The target is dihydroneopterin aldolase from Sphingomonadales.

Target sequence: MGEPQYATRVRVRDLPLLADIGINPDEIGRRQPLVISVELLLSADRVDGIAETVDYRRVAQAAEDLALVHIPLIETFAQRLGERCLDFSMVVEARVSVDKPFALTRGLAGVEVVVVRR

Starting nanobody binder, numbered sequentially along the chain: QVQLVESGGGLVQPGGSLRLSCAASGFTYDNYWDMWVRQPPGKGLEWVSGIVSKSGWITYADSVEGRFTIIRDNDKKMVYLQMTSLKTEDTAVYYCARYSVRGSEIERNHEGQGTQVTVSS

Co-folded model of the target and the binder:
Amino acid sequence: MGEPQYATRVRVRDLPLLADIGINPDEIGRRQPLVISVELLLSADRVDGIAETVDYRRVAQAAEDLALVHIPLIETFAQRLGERCLDFSMVVEARVSVDKPFALTRGLAGVEVVVVRR
Amino acid sequence: QVQLVESGGGLVQPGGSLRLSCAASGFTYDNYWDMWVRQPPGKGLEWVSGIVSKSGWITYADSVEGRFTIIRDNDKKMVYLQMTSLKTEDTAVYYCARYSVRGSEIERNHEGQGTQVTVSS
């Protein structure tokens, strides 16, 4: 057996955001809570320095920036956030979960999108 | 699991004040987001305010900012919504809710029956 092989994921979990989201007329222009989770698979086998990983503060900032504009669907929000995460060259897969806590009177509505580098 | 029970609603004149209470019981995790939501007559749910347990981050809907205050009392397991300068558009059934996470599990607890707030002359 040679040296171990690594699969490294950088994670932001349960980030609360206020976002302008939804298609209903009474939602547009109003902020409402979303809960965001992001999991990024890194390309490097071994991470030895900062250049081989992603600063999770930049991931959180990307989500916050996206929340500043109206996006009709949480699917679209998740897709765009995942795409922005792939702008980090060391990221090969971004898994984005978006929960919309008050979309239903009972239960929890949300989406999960996986964006993979081609 | 956590149970949440709302109380403190009533009939009040415009410009008046009211304090809603949310009693939490049962098991709770150390990180959660307590929220007030409301359902105006004939409309869907509208988020009003929230407080995150660990960070203390407090947020308000634009329509209530400056008029409502969310307060958490951990010793009494209570969350309050202090409402002032009430308007007729604040008329709704008010619910409290808790969004909590444990590992990969996500839980939103049932609203109870809610508490009715009516603002009219």

All structures and binding outcomes here come from computation, not from experiment.

The p.Trp33Phe form of the binder is predicted to grip the target less tightly than the starting design. The mutation puts a smaller aromatic ring at the end of the first binding loop, CDR1. Neither form settles into a reliable position on the target, so no contact explains the loss.

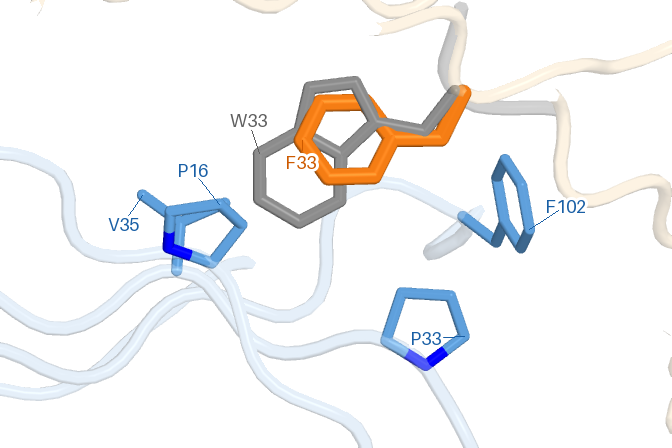
Mutation p.Trp33Phe near target Pro16, Pro33, Val35 and Phe102, with the old binder overlaid on the new pose, the old side chain gray, the new one orange and target residues blue. Only one of the repeated predictions is pictured each time, with dashes for its possible hydrogen bonds; the text goes by what most predictions agree on, which may be fewer bonds.

For p.Trp33Ile, the computed consequence for complex formation is a loss. A branched aliphatic group replaces the same ring, and the binding geometry remains uncertain. Both smaller hydrophobic residues fall short, which suggests that the breadth of tryptophan matters.

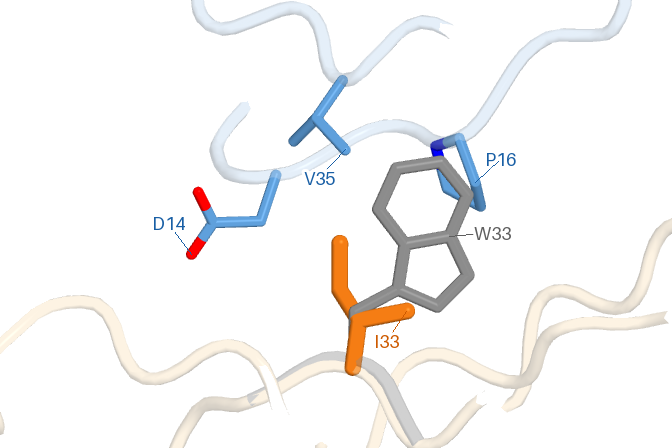
Mutation p.Trp33Ile near target Asp14, Pro16 and Val35, with the old binder overlaid on the new pose.

Under p.Met35Gly, predicted affinity for the target goes down. Glycine removes the side chain from a strand position just after CDR1, which could leave a hollow or loosen the strand. There is no dependable model of the complex to decide between these ideas.

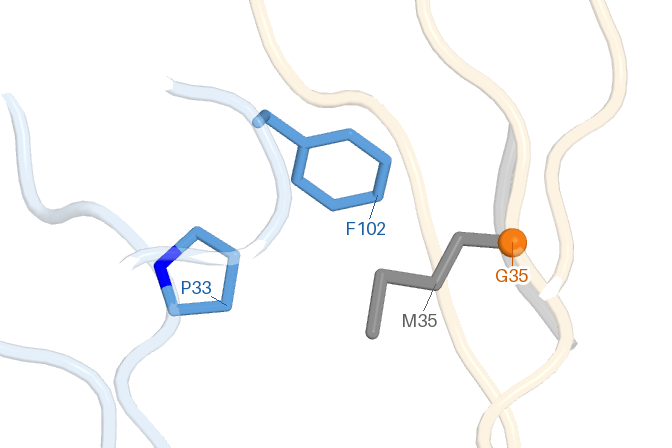
Mutation p.Met35Gly beside target Pro33 and Phe102.

The p.Tyr99Asn/p.Arg108Leu variant is expected to bind the target worse. It gives up an aromatic ring at the base of the third binding loop, CDR3, and a positive charge near that loop's far end. Its placement is uncertain, and this candidate cannot separate the two effects.

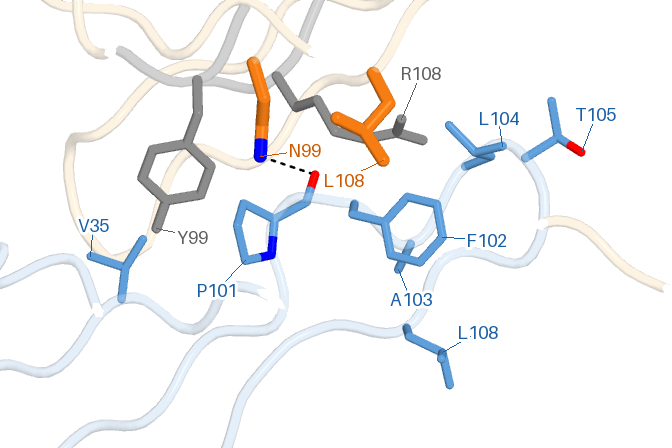
Mutations p.Tyr99Asn/p.Arg108Leu among target residues including Val35, Pro101, Phe102 and Leu108.

Modeled next is p.Val52Gln/p.Tyr99Gln, which appears to impair binding. Polar amides replace a valine in the second binding loop, CDR2, and the tyrosine in CDR3. Lost hydrophobic surface is a possible cause, though there are no trustworthy contacts to check. The starting design remains the current lead.

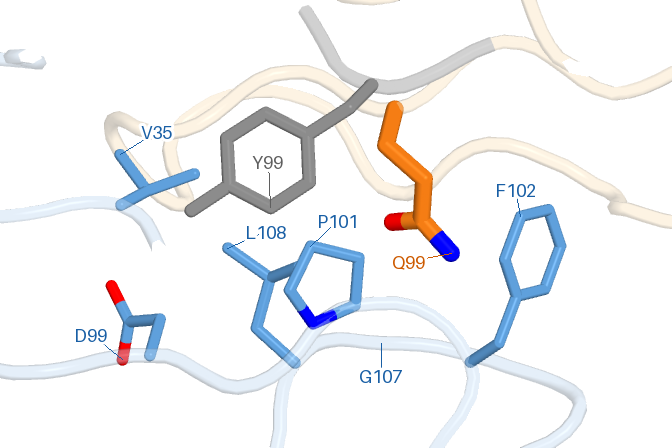
The p.Tyr99Gln site with target Val35, Asp99, Pro101, Phe102 and Leu108.

The p.Glu107Thr form is predicted to hold the target more tightly, and it becomes the current lead. The complex is now defined well enough to read its contacts, yet binder Thr107, in CDR3, makes no consistent contact itself. The benefit may be indirect, through removal of a negative charge or a change in the loop's preferred shape.

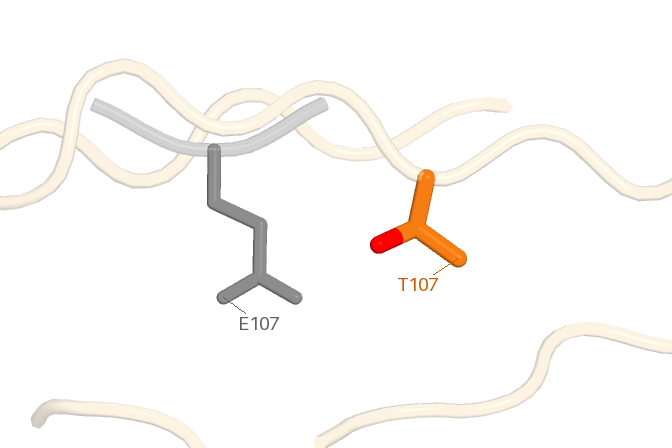
Mutation p.Glu107Thr, with the old binder overlaid on the new pose and no target residue near enough to draw.

Adding p.Trp57Ile to this lead brings a computed loss in binding. Binder Trp57, in CDR2, lies against Pro16 and Leu17 on a target strand, whereas the isoleucine candidate cannot be placed reliably. A broad, flat ring probably covers this hydrophobic patch better than a short, branched chain.

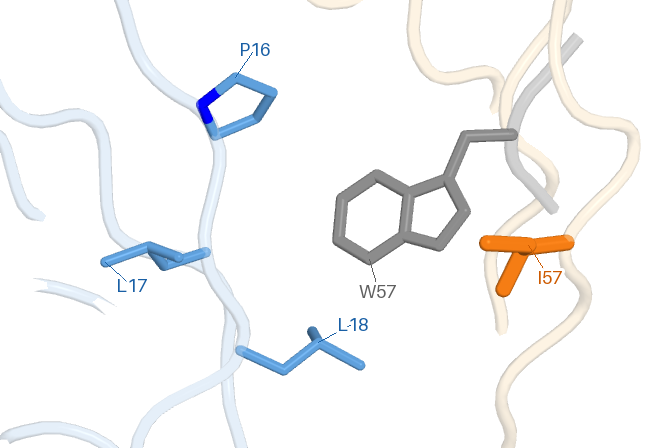
Mutation p.Trp57Ile beside target Pro16, Leu17 and Leu18.

With p.Tyr99Arg, modeled affinity falls. Binder Tyr99 rests against target Val35 and Leu108 and hydrogen-bonds to target Asp99. Arginine could in principle pair with that aspartate, but no clear binding arrangement emerges. The site seems to need a ring for its hydrophobic residues as well as a polar tip.

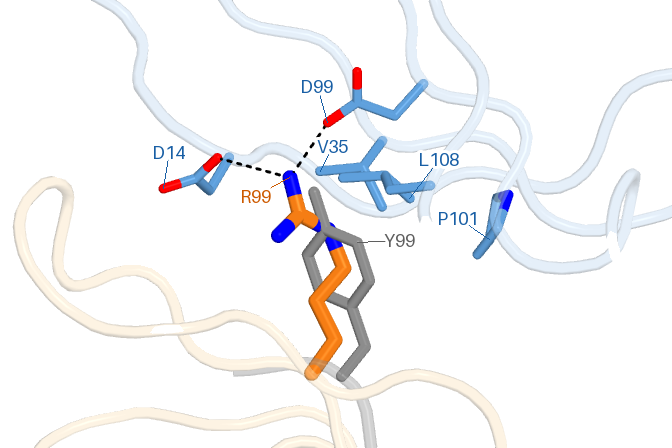
Mutation p.Tyr99Arg with target Asp14, Val35, Asp99, Pro101 and Leu108.

The p.Trp33Tyr/p.Tyr99Ala variant is predicted to bind far worse. In the current lead, binder Trp33 covers target Pro16, Pro33 and Val35, and binder Tyr99 meets the same valine. Shrinking both leaves the complex ill defined, plausibly because adjoining parts of the interface weaken together, though the share due to each is unknown.

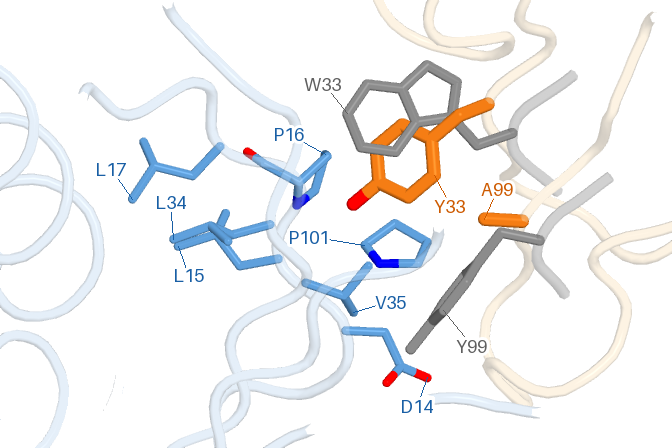
Mutations p.Trp33Tyr/p.Tyr99Ala among target residues including Asp14, Pro16, Val35 and Pro101.

When p.Met35Ile/p.Arg102Asp is modeled, it appears to impair binding severely. Before the change, binder Met35 nestles against target Pro33 and Phe102, while binder Arg102 in CDR3 has no lasting partner. Afterward, the binder has no settled position. Isoleucine may fit poorly where flexible methionine sat, or the new aspartate may be repelled by target Asp14.

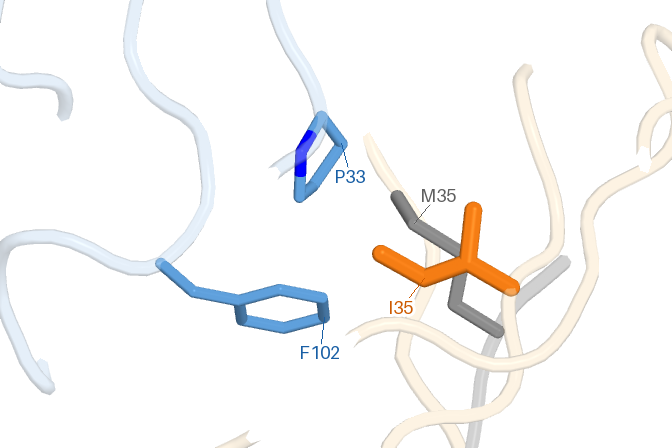
The p.Met35Ile site beside target Pro33 and Phe102.

The p.Ser104Lys form is expected to grip the target about as tightly as the current lead, and it is not carried forward. Binder Ser104 only grazes target Asp99 and Leu108, while lysine forms salt bridges with target Asp14 and Asp99. The cost of stripping water from these charges and ordering a long side chain may cancel the attraction.

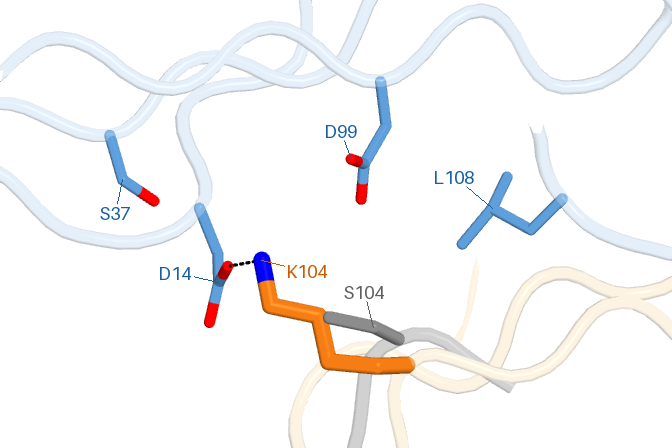
Mutation p.Ser104Lys with target Asp14, Ser37, Asp99 and Leu108.

For p.Arg102Gly, the predicted effect on complex formation is a gain. Where arginine had no stable contact, glycine makes a backbone hydrogen bond to target Asp14. Elsewhere, binder Leu45 now meets target Phe102, binder Tyr60 forms a backbone hydrogen bond to target Arg31, and binder Tyr99 reaches target Asp14. Glycine's flexibility may let CDR3 bend so that the whole binder seats better. The mutation joins p.Glu107Thr in the current lead.

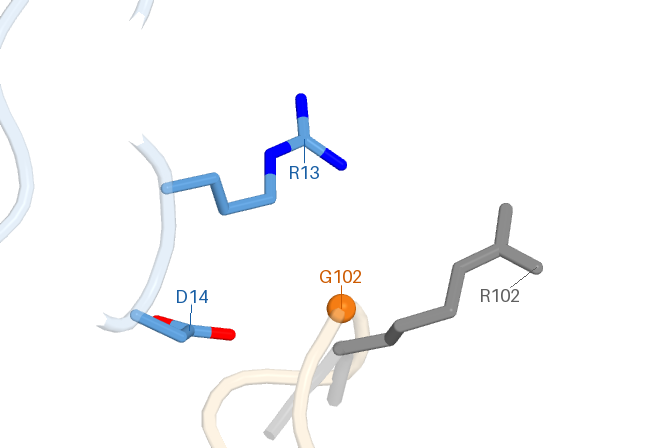
Mutation p.Arg102Gly beside target Arg13 and Asp14.

Under p.Tyr99Asn, computed affinity drops sharply. The binder's tyrosine touches target Asp14, Val35 and Leu108 and hydrogen-bonds to target Asp99, while the asparagine candidate finds no convincing fit. Asparagine can form hydrogen bonds but lacks the ring and the reach. A need for tyrosine's particular shape would also fit the results with arginine, glutamine and alanine.

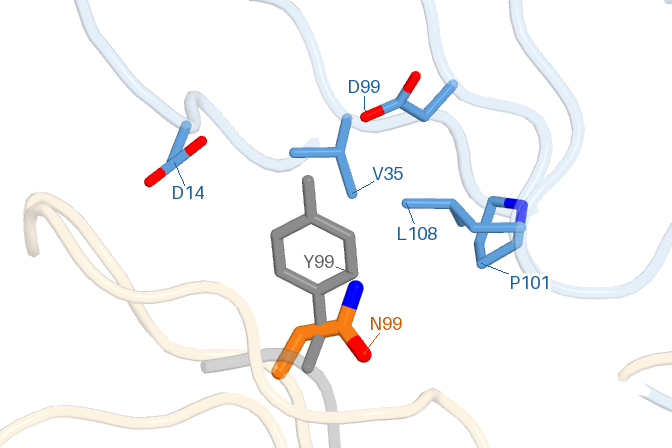
Mutation p.Tyr99Asn with target Asp14, Val35, Asp99, Pro101 and Leu108.

The p.Gly102Asn variant is predicted to bind worse. The backbone bond to target Asp14 disappears, and asparagine finds no regular partner. Binder Trp33, Leu45 and Tyr60 also let go of target Leu18, Phe102 and Arg31, respectively, and a new contact between binder His110 and target Arg106 does not make up the difference. A side chain here seems to disturb the fit well beyond its own loop.

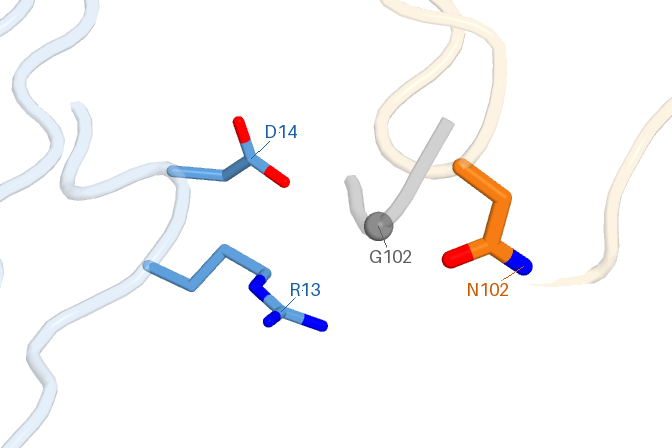
Mutation p.Gly102Asn beside target Arg13 and Asp14.

The model of p.Trp33Phe/p.Ile106Arg points to greatly impaired binding. Binder Trp33 spans target Pro16, Leu18, Pro33 and Val35, of which phenylalanine keeps only Pro16. Binder Ile106 lies against target Pro101, Phe102 and Leu108, but arginine leaves that hydrophobic patch for a salt bridge with target Asp14, close to the like charge of target Arg13.

Other contacts shift too. Binder Gly103 gains a backbone hydrogen bond to target Arg13, binder Tyr99 moves its packing from target Asp14 to Asp99, and binder Leu45 and Tyr60 lose target Phe102 and Arg31. Reduced hydrophobic coverage probably outweighs the new polar contacts. Since p.Trp33Phe alone is unfavorable in the starting design, it likely contributes, while the arginine's own effect is not isolated.

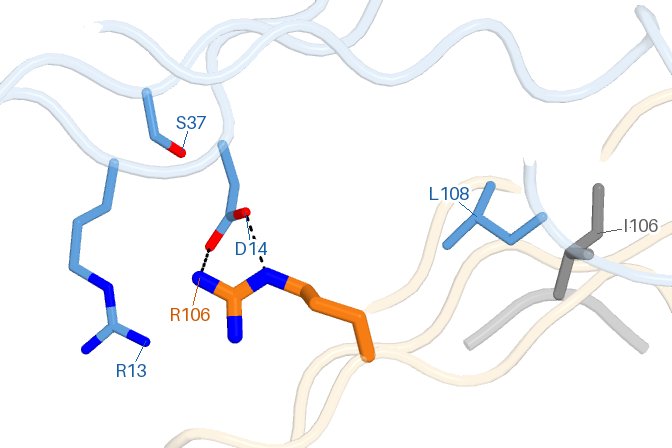
The p.Ile106Arg site with target Arg13, Asp14, Ser37 and Leu108, with the old binder overlaid on the new pose.

The p.Val101Tyr form is computed to hold the target about as tightly, so the current lead stands. Either residue at this CDR3 position leans on target Asp14. With tyrosine, that aspartate loses its packing with binder Tyr99 and a hydrogen bond from binder Ser104. The larger ring appears to be tolerated without adding any net benefit.

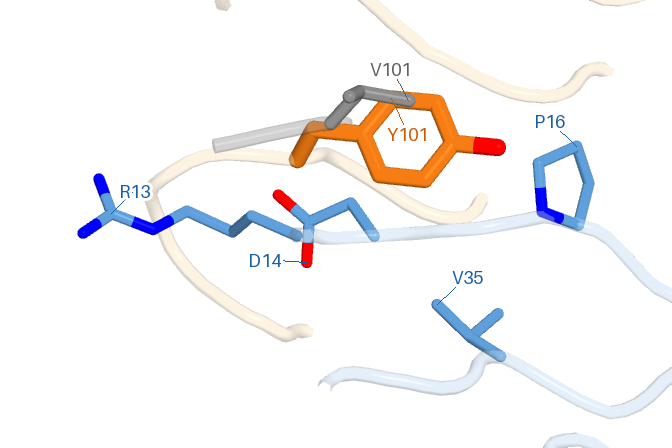
Mutation p.Val101Tyr with target Arg13, Asp14, Pro16 and Val35.

For p.Val101Leu/p.Arg108Leu, the predicted result is a large gain in binding, and both mutations enter the current lead. Binder Leu101 sits against target Asp14 as valine did, and binder Trp57 picks up contact with target Leu17. Binder Arg108 had hydrogen-bonded to the target backbone at Pro101, Leu104, Thr105 and Gly107, whereas the leucine replacing it has no persistent contact.

These contacts do not readily explain so large a gain. Leucine may fill position 101 better, or holding arginine against the target loop may cost more than its bonds return. Neither mutation is tested alone, so the credit belongs to the pair.

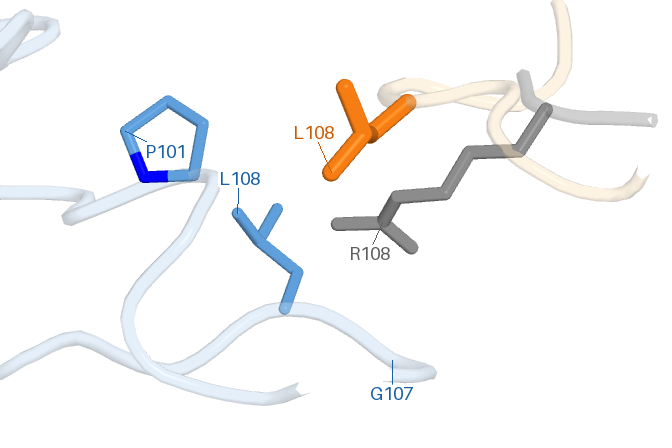
The p.Arg108Leu site near target Pro101, Gly107 and Leu108, with the old binder overlaid on the new pose.

Under p.Thr59Phe, expected affinity goes down steeply. Both residues, on the strand after CDR2, touch target Leu18. With phenylalanine, however, binder Trp57 loses target Pro16 and Leu17, and binder Tyr60 loses its backbone bond to target Arg31. The bulky ring probably acts as a wedge that lifts its neighbors away.

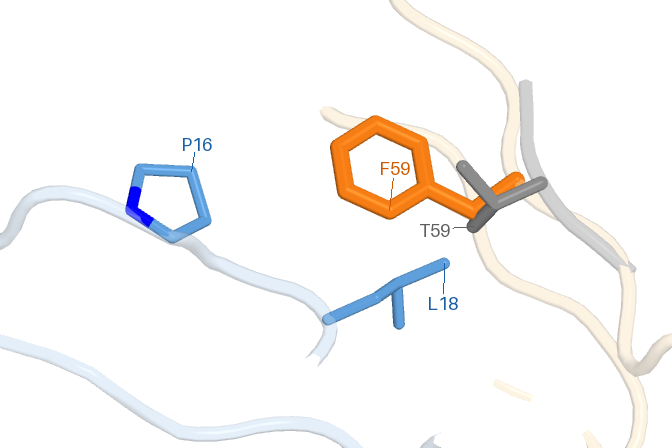
Mutation p.Thr59Phe beside target Pro16 and Leu18.

The p.Gly102Arg variant, which restores the starting residue, is predicted to bind worse. Arginine only brushes target Asp14, where glycine made a backbone hydrogen bond. New contacts from binder Tyr99 to target Pro101 and from binder Leu101 to target Val35 do not compensate. As with asparagine, the result suggests that this loop fits best without a side chain here.

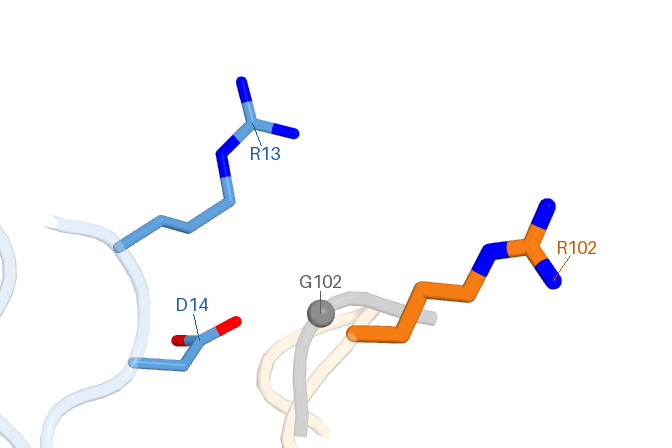
Mutation p.Gly102Arg beside target Arg13 and Asp14.

The best design of the series carries p.Val101Leu/p.Arg102Gly/p.Glu107Thr/p.Arg108Leu. It is predicted to bind far better than the starting design, and its interface is modeled with confidence.

Its sequence: QVQLVESGGGLVQPGGSLRLSCAASGFTYDNYWDMWVRQPPGKGLEWVSGIVSKSGWITYADSVEGRFTIIRDNDKKMVYLQMTSLKTEDTAVYYCARYSLGGSEITLNHEGQGTQVTVSS

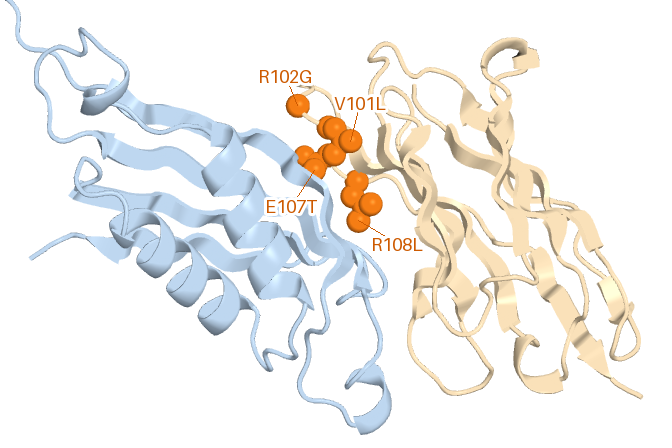
The whole final complex, with the target pale blue, the binder pale orange and the side chains that differ from the start as orange spheres.

For this target, the predictions favor broad aromatic side chains over the hydrophobic strand surface. Binder Trp33 covers target Pro16, Leu18, Pro33 and Val35, and binder Trp57 covers target Pro16 and Leu17. Binder Tyr99 combines packing against target Asp14, Val35 and Leu108 with a hydrogen bond to target Asp99. Every candidate that replaces one of these rings ranks lower.

Target Phe102 is surrounded by binder Met35, Val37, Leu45, Trp47 and Ala97, which argues for keeping that face hydrophobic. Binder Glu46 and Asp62 form salt bridges with target Arg30 and Arg31, respectively, and binder Tyr60 adds a backbone bond to the latter. Of these binder positions only 35 is varied, with methionine ranking best, so the case for the others rests on modeled contacts alone.

In the binder's CDR3, the predictions favor glycine at 102, threonine over glutamate at 107, and leucines at 101 and 108 taken together. They argue against a bulky ring at binder position 59 and against trading hydrophobic coverage for charge. Extra salt bridges to target Asp14 or Asp99 bring no predicted advantage in the candidates that form them, so a new contact is best judged alongside what happens to the rest of the interface.